Side-chain changes in a minibinder designed against adenylate cyclase

The target was an adenylate cyclase, an enzyme that makes cyclic AMP from ATP, and the sequence used may represent only one domain of it. The binder was a helical miniprotein of 92 residues. Every structure and every effect on binding described here came from calculation, and none was measured.

Target sequence: MTEATFMSFVPKAKCAKLRALLEAEPAETFRWRERRTFTGSEFYLTGPSSLVREAHEGIAVWLMRDERF

Starting binder sequence: DEALRSMIESFYGAVGYALSLAARLVKRMPSEEAKREFEELEREFKEFYEATRGLSLEEQLRRIRELHDKVDDFARKYAEELRRAEREARAQ

Here is the predicted structure of the unmutated complex.
Amino acid sequence: MTEATFMSFVPKAKCAKLRALLEAEPAETFRWRERRTFTGSEFYLTGPSSLVREAHEGIAVWLMRDERF
Amino acid sequence: DEALRSMIESFYGAVGYALSLAARLVKRMPSEEAKREFEELEREFKEFYEATRGLSLEEQLRRIRELHDKVDDFARKYAEELRRAEREARAQ
Repeated sequence: MTEATFMSFVPKAKCAKLRALLEAEPAETFRWRERRTFTGSEFYLTGPSSLVREAHEGIAVWLMRDERF
Repeated sequence: DEALRSMIESFYGAVGYALSLAARLVKRMPSEEAKREFEELEREFKEFYEATRGLSLEEQLRRIRELHDKVDDFARKYAEELRRAEREARAQ
């Protein structure tokens, strides 16, 4: 299983919910870190390539519901 | 490499979404300086892949991160005007 890092940019309004979801994930699944900016946050997910790709895609789908500046 | 390309695309998408949302708000703003700065950001976004053609993935990533930071700085610089424009847009 190859390790990979994927980045998702999340608008500020949705960052707290994503943080809560990621904090609930077992640490052994994948690792994550956040770089906060004025408009939102960059969430970096690192772990087994297939798993983090799936998580990255899930975040992208979740973001499509409501877009705000 | 797949991860680098994915990261470039994620930043590019983030810039595109931010610019598309801001476009409707910038129209409501009185500041001509903000409108000129916004137009420059839009141009850089539209020209990104052409301007970076032939560069390494690492350099493309560096440049899209820079553009993303510029958009974030724009939002920070004009934050109050953007919030006012958004309130006015919602009030119809």

The site on the target lay mainly across β-strands, which supplied Thr5 through Phe9, Pro11, Arg35, Glu42 and Tyr44. It was bordered by a loop carrying Thr37, Phe38 and Thr39, and by helical residues Arg53 and His56. In the starting model, the binder's first helix lay along the strand containing target Met7, while its third helix met the loop and the charged residues Arg35 and Glu42.

Each candidate carried a single change and was compared with the reference, meaning the best design found up to that point. The starting binder was the first reference.

(1) Changing alanine 75 to leucine, in the binder's third helix, gave a higher predicted affinity. Both side chains rested against target Phe38, but leucine offers the aromatic ring more nonpolar surface than a methyl group does, which may explain the gain. The first helix also adjusted: binder Ala3 met target Phe6, Ser6 formed a hydrogen bond to target His56, and Tyr17 moved from target Glu67 to Phe9. Binder Met7 and Leu21 lost touch with target Tyr44 and Phe69, respectively. This candidate became the reference.

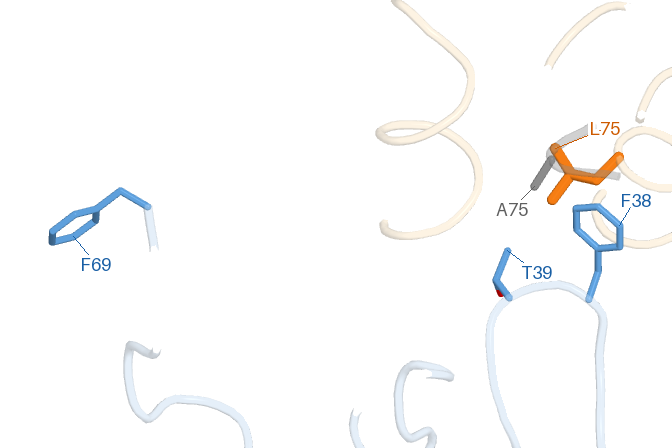
Alanine 75 to leucine beside target Phe38, Thr39 and Phe69, with the old side chain in gray, the new one in orange and target residues in blue. These views use one predicted model apiece and draw its polar contacts as dashes; the text goes by what most predictions agree on, which may be fewer bonds.

(2) With phenylalanine 11 changed to leucine in the first helix, the binder was predicted to bind more weakly. The phenylalanine ring had lain against target Met7 and Glu42, whereas leucine reached only Met7. A salt bridge between binder Arg65 and target Glu42 was among the contacts gained elsewhere, but these did not make up the difference. A broad, flat ring probably covered this part of the sheet better than an aliphatic side chain could. Phe11 was kept.

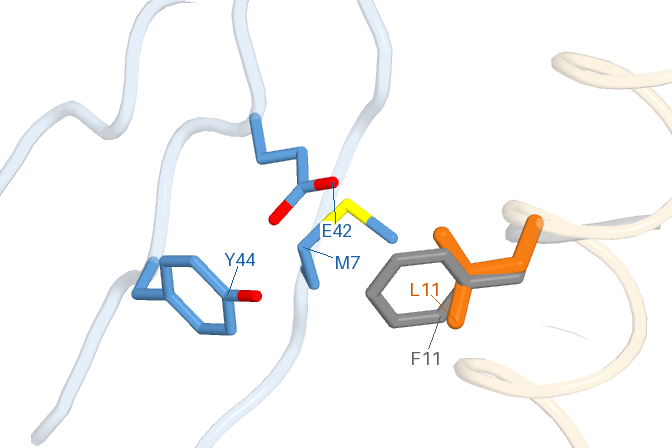
Phenylalanine 11 to leucine, shown with target Met7, Glu42 and Tyr44.

(3) Changing phenylalanine 11 to methionine weakened the modelled interaction. Methionine reached both target Met7 and Glu42, so its partners alone did not explain the result, although binder His68 did shift from target Glu42 toward Thr37. Taken with the leucine candidate, this suggested that the size and rigidity of the aromatic ring mattered beyond simple hydrophobicity. The reference was unchanged.

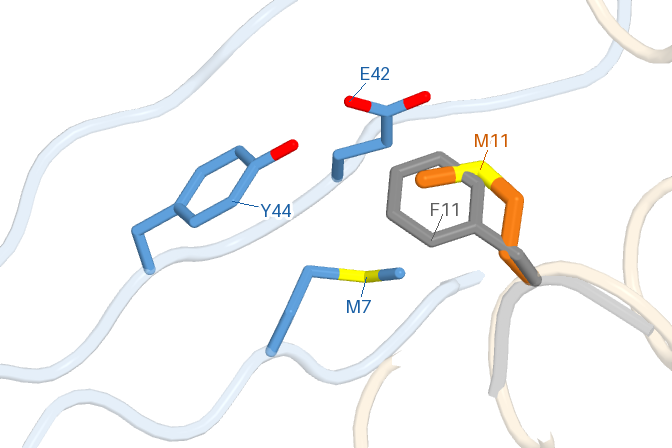
Phenylalanine 11 to methionine, shown with target Met7, Glu42 and Tyr44.

(4) The change of alanine 18 to proline, in the first helix, was strongly disfavored by the calculation. Alanine had only grazed target Thr39, and proline made fuller contact with it, while binder Ala3 came away from target Phe6. Proline lacks the amide hydrogen needed for helical hydrogen bonding, and its ring takes up more room than a methyl group. Distortion of the helix, crowding or both could therefore have outweighed the added contact. Ala18 was retained.

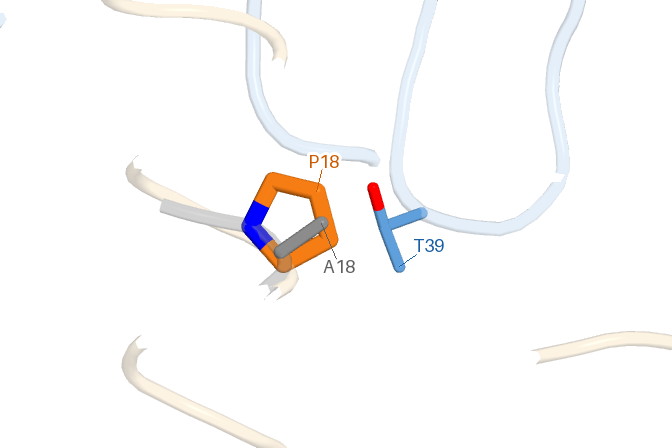
Alanine 18 to proline next to target Thr39.

(5) Predicted affinity was much lower when arginine 76 was changed to glutamate in the third helix. Arginine had lain against target Phe38, and glutamate scarcely reached it. The long arginine side chain can cover an aromatic ring, and its positive charge can interact favorably with the ring face. A shorter, negative side chain does neither well, which was the likely reason for the loss. The change was discarded.

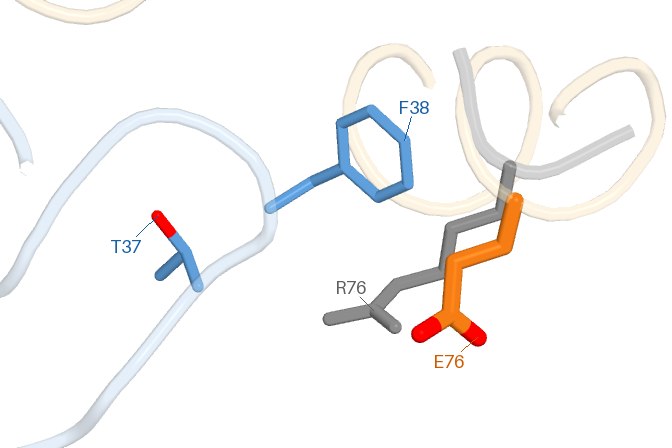
Arginine 76 to glutamate, shown with target Thr37 and Phe38.

(6) Changing leucine 75 to arginine was expected to reduce affinity sharply. Leucine had sat against target Phe38, but with arginine the complex could not be modelled reliably, so no new contacts could be assigned. Position 75 had accommodated alanine and done better with leucine, suggesting a nonpolar space unsuited to a long, charged group. The preference for arginine at neighboring position 76 thus did not extend to this side of Phe38. Leu75 stayed.

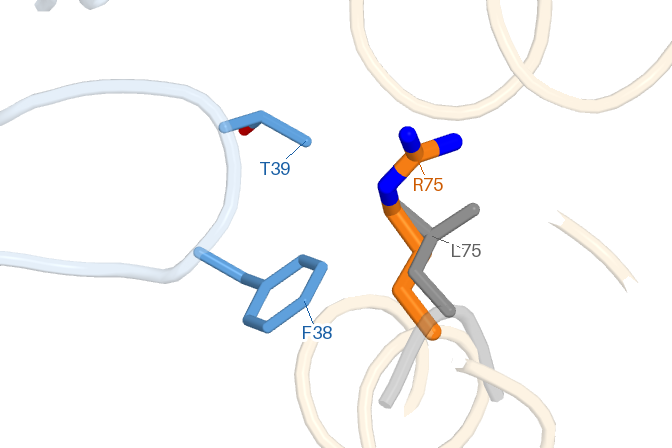
Leucine 75 to arginine, shown with target Phe38 and Thr39.

(7) The modelled interaction became weaker on changing alanine 3 to glycine, near the start of the first helix. The alanine methyl group had touched target Phe6, whereas glycine made only marginal contact with Thr5 and Phe6. Removing the methyl group probably cost a small hydrophobic contact, and the flexibility of glycine may also have loosened the end of the helix. The reference kept Ala3.

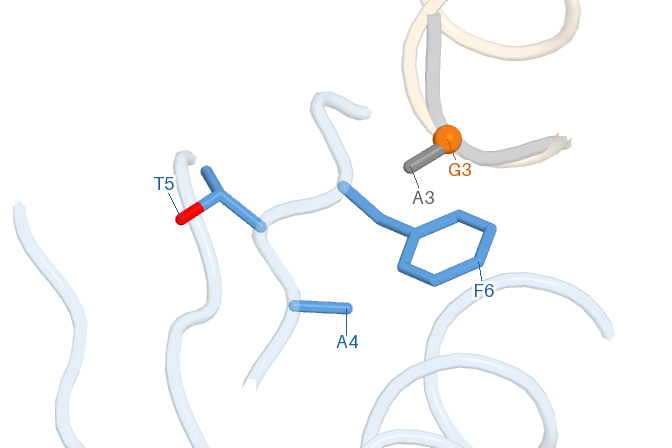
Alanine 3 to glycine near target Ala4, Thr5 and Phe6.

(8) Changing the binder's methionine 7 to lysine left predicted affinity about the same. This first-helix methionine had contacted target Thr5 and Met7, and lysine only brushed them. The original contacts may have contributed little, or the lysine may have kept its charge in solvent while its hydrocarbon stem gave partial cover. With no clear advantage, the change was not adopted.

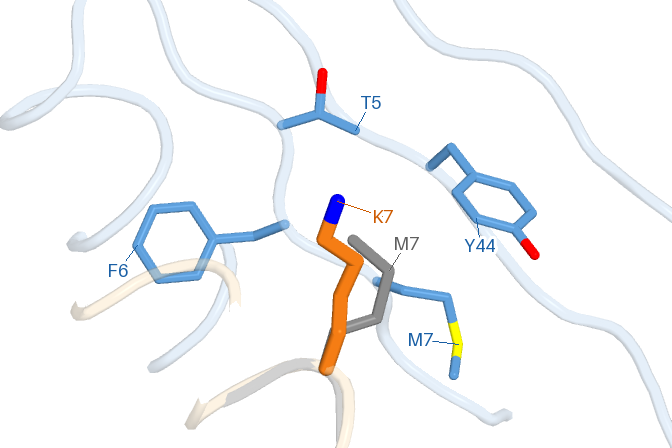
Binder methionine 7 to lysine, shown with target Thr5, Phe6, Met7 and Tyr44.

(9) When alanine 14 was changed to valine in the first helix, the binder was predicted to bind far more weakly. Alanine had sat directly against target Phe9, and the valine candidate yielded no dependable binding arrangement. The helix probably passed so close to the ring that there was room for a methyl group but not for a branched side chain. Valine is also a poorer helix former than alanine. Ala14 was kept.

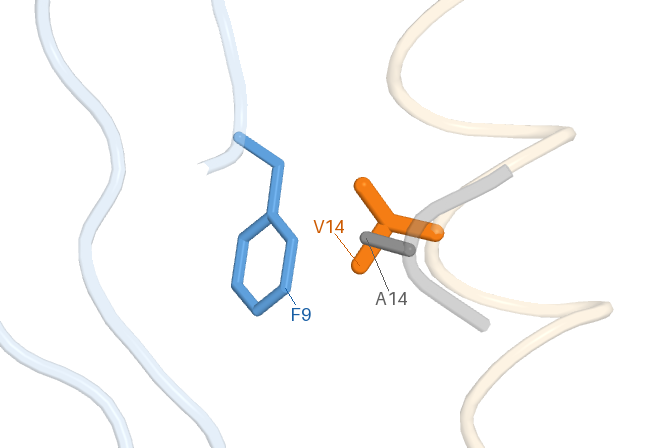
Alanine 14 to valine beside target Phe9.

(10) The calculation disfavored changing glutamate 2 to glutamine at the beginning of the first helix. Glutamate had formed a salt bridge with target Arg53, whereas glutamine made only slight contact with that residue. Because the two side chains are similar in size and shape, the loss was most simply attributed to removal of the negative charge. Glu2 remained in the reference.

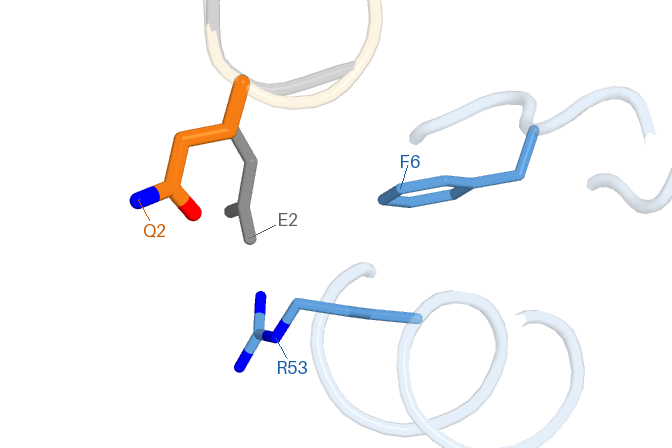
Glutamate 2 to glutamine, shown with target Phe6 and Arg53.

(11) Changing alanine 79 to asparagine, in the third helix, had no appreciable effect on the modelled interaction. Both residues touched target Phe38. Tolerance of a polar amide suggested that this position lay at the partly exposed rim of the patch around the ring. Elsewhere, binder Leu21 met target Thr39 and binder His68 lost some contact with target Glu42. The change was not carried forward.

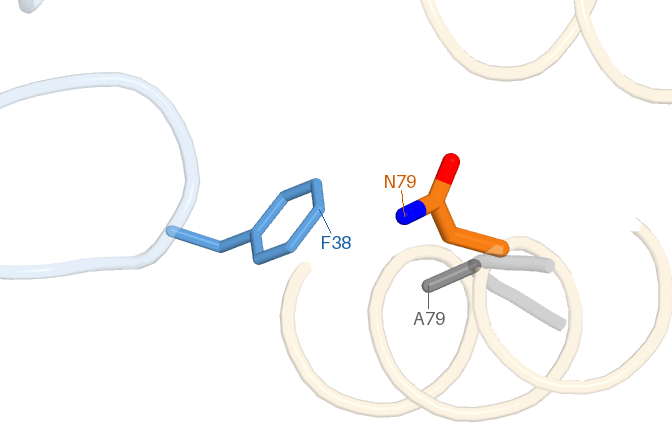
Alanine 79 to asparagine beside target Phe38.

(12) With serine 10 changed to glutamine in the first helix, the binder was predicted to bind more tightly. Serine had touched target Met7 and formed a hydrogen bond to its backbone. Glutamine stayed against Met7, extended to target Ser8 and His56, and bonded instead to the backbone of Phe9. Its greater length apparently let it cover more surface while still satisfying a backbone group on the strand. The gain came despite binder Tyr17 leaving target Phe9, and despite binder His68 giving up its hydrogen bond to target Glu42 as it moved toward Thr37. This candidate became the reference, carrying Gln10 and Leu75.

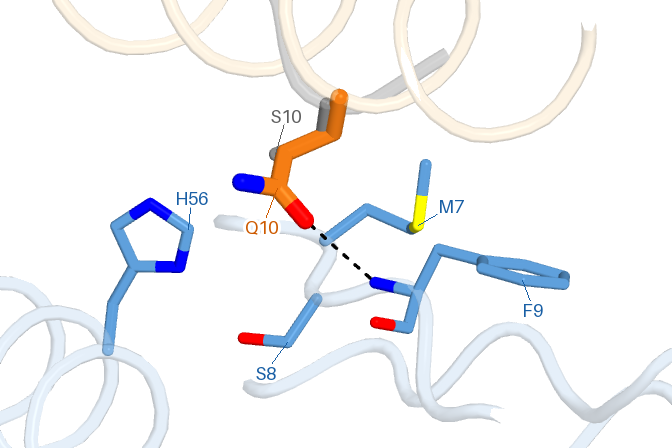
Serine 10 to glutamine, shown with target Met7, Ser8, Phe9 and His56.

(13) Changing histidine 68 to phenylalanine, in the third helix, strengthened the modelled interaction. In the reference, histidine touched target Thr37 and no longer bonded to Glu42. Phenylalanine kept the Thr37 contact and also reached target Phe9 and Thr39, so a larger, nonpolar ring seemed to fill the space between strand and loop better. Binder Asp72 gained a hydrogen bond and closer contact with target Thr37. The apparent costs were that binder Asp69 came near the like-charged target Glu42 and that binder Leu21 left target Thr39. Phe68 joined Gln10 and Leu75 in the new reference.

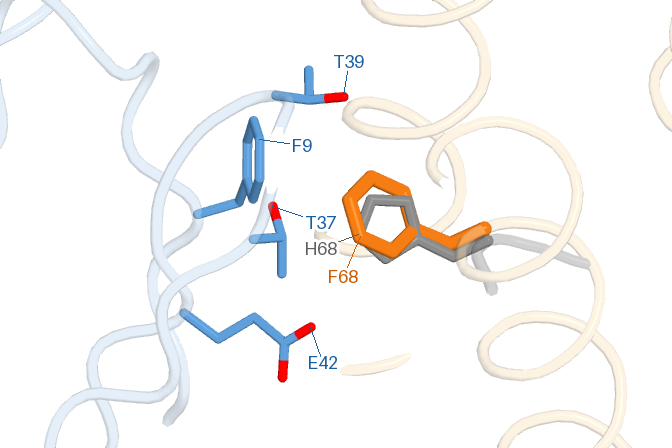
Histidine 68 to phenylalanine, shown with target Phe9, Thr37, Thr39 and Glu42.

(14) Predicted affinity was essentially unchanged after changing arginine 5 to glutamate in the first helix. Neither side chain made a persistent contact with the target, which probably explained why even a reversal of charge was tolerated. The reference kept Arg5.

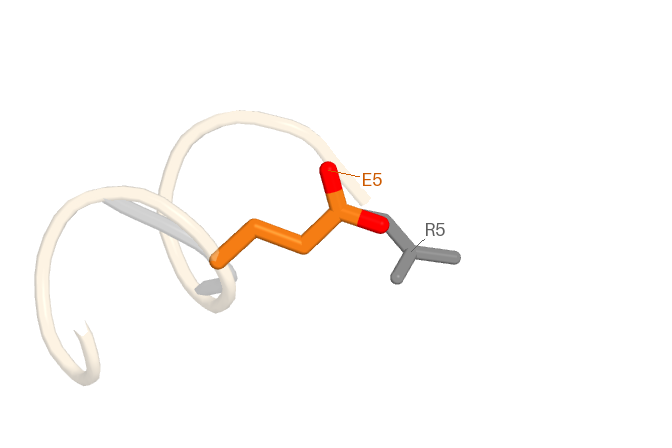
Arginine 5 to glutamate, with no target residue near enough to be drawn.

(15) Changing alanine 18 to isoleucine gave a much lower predicted affinity. Where alanine had just skimmed target Thr39, isoleucine contacted target Phe9 and Phe69, and the binder shifted on the target. Binder Gln10 picked up target Phe6 and the Met7 backbone, and Tyr17 met target Leu63, but binder Glu2, Ala3 and Ser6 all lost contact with target Phe6. The bulkier side chain appeared to have levered the first helix out of position. Together with the proline result, this suggested that position 18 needed to stay small and compatible with a helix. The change was rejected.

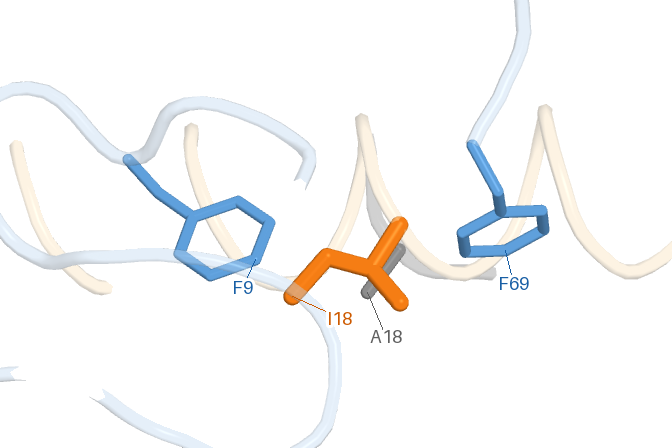
Alanine 18 to isoleucine with target Phe9 and Phe69, the old binder being superimposed on the new pose.

(16) The calculation neither favored nor disfavored changing alanine 89 to leucine, near the end of the third helix. Neither residue engaged the target consistently, so the added nonpolar surface had no evident partner. Binder Met7 regained contact with target Tyr44 without a clear effect on the outcome. Ala89 was retained.

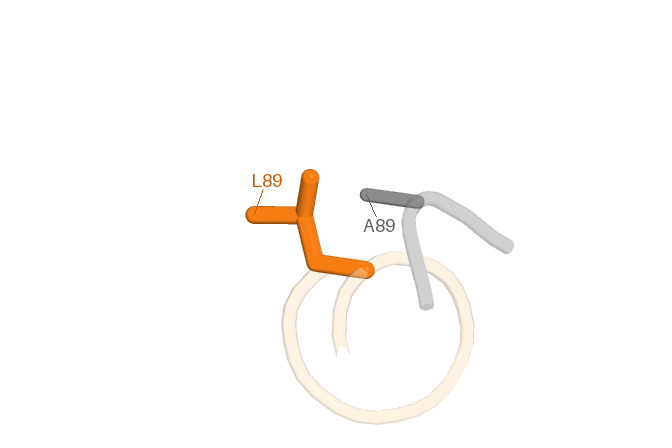
Alanine 89 to leucine, with no target residue close enough to be shown.

(17) Changing lysine 70 to arginine in the third helix left the modelled interaction about as strong as before. The change preserved the positive charge, and neither side chain had a stable partner on the target, although neighboring binder residues Phe68 and Asp69 did. The reference was unchanged.

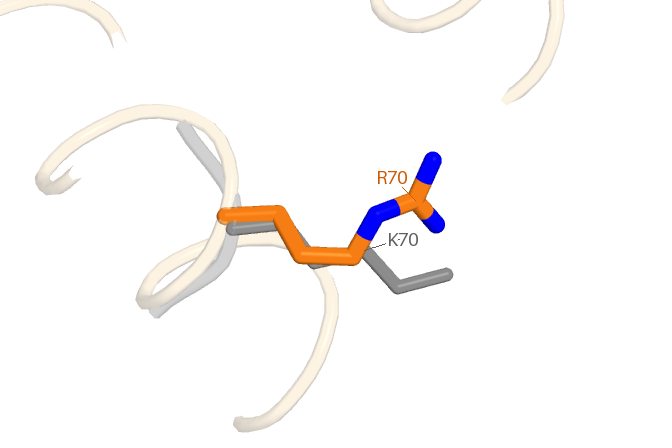
Lysine 70 to arginine, with no target residue within drawing range.

(18) With phenylalanine 45 changed to lysine in the second helix, the binder was predicted to bind about as tightly as the reference. Neither residue maintained contact with the target, consistent with this helix lying away from the site. The result did not establish whether the binder's own fold would be equally stable without the aromatic ring. The change was not adopted.

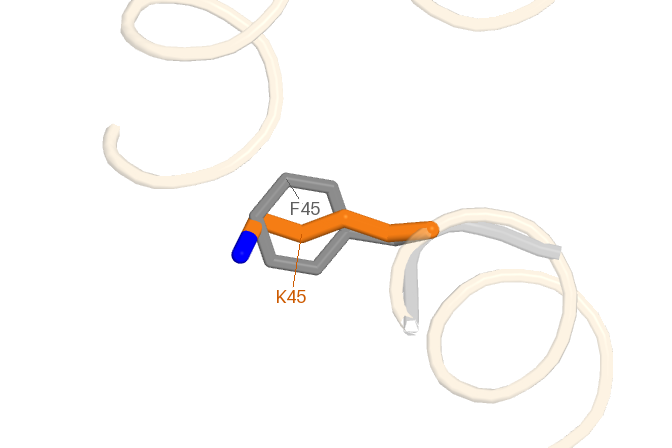
Phenylalanine 45 to lysine, with no target residue nearby to be drawn.

The best design overall was candidate 13, which combined alanine 75 to leucine, serine 10 to glutamine and histidine 68 to phenylalanine. Its predicted affinity was much higher than that of the starting binder, and its interface was modelled with confidence.

Final binder sequence: DEALRSMIEQFYGAVGYALSLAARLVKRMPSEEAKREFEELEREFKEFYEATRGLSLEEQLRRIRELFDKVDDFLRKYAEELRRAEREARAQ

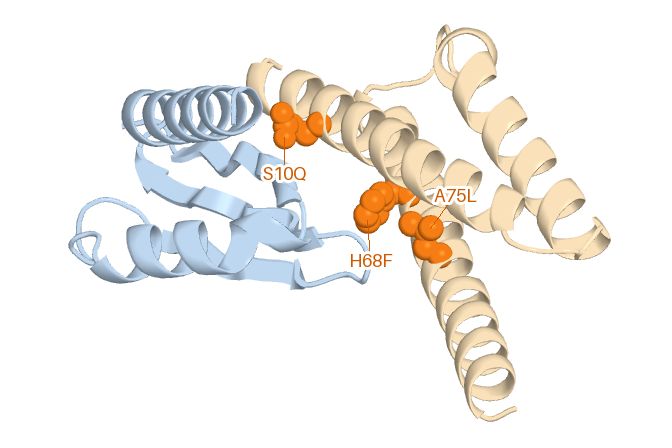
The whole final complex, with the target in pale blue, the binder in pale orange and the side chains that differ from the start as orange spheres.

Overall, the predictions favored a binder that covered the target's aromatic residues Phe6, Phe9 and Phe38 with closely fitted side chains. On the first helix, they favored a negative charge at position 2 for target Arg53, alanine over glycine at position 3 for target Phe6, a long polar side chain at position 10 to reach the Phe9 backbone, and an aromatic ring at position 11 over target Met7 and Glu42. On the third helix, they favored a nonpolar ring at position 68 among target Phe9, Thr37 and Thr39, with leucine at 75 and arginine at 76 against target Phe38. In the final model, binder Ser6 also formed a hydrogen bond to target His56, Asp69 paired with target Arg35, and Asp72 made hydrogen bonds to the loop from Thr37 to Thr39, although none of these positions was varied.

Binder positions 7 and 79 tolerated the polar replacements tried, and changes away from the interface offered no predicted benefit. The calculations argued against losing the ring at position 11, the charge at position 2 or the methyl group at position 3. They argued most strongly against arginine at 75, glutamate at 76, and bulkier or helix-breaking residues at 14 and 18, where alanine appeared to let the first helix sit close to the target.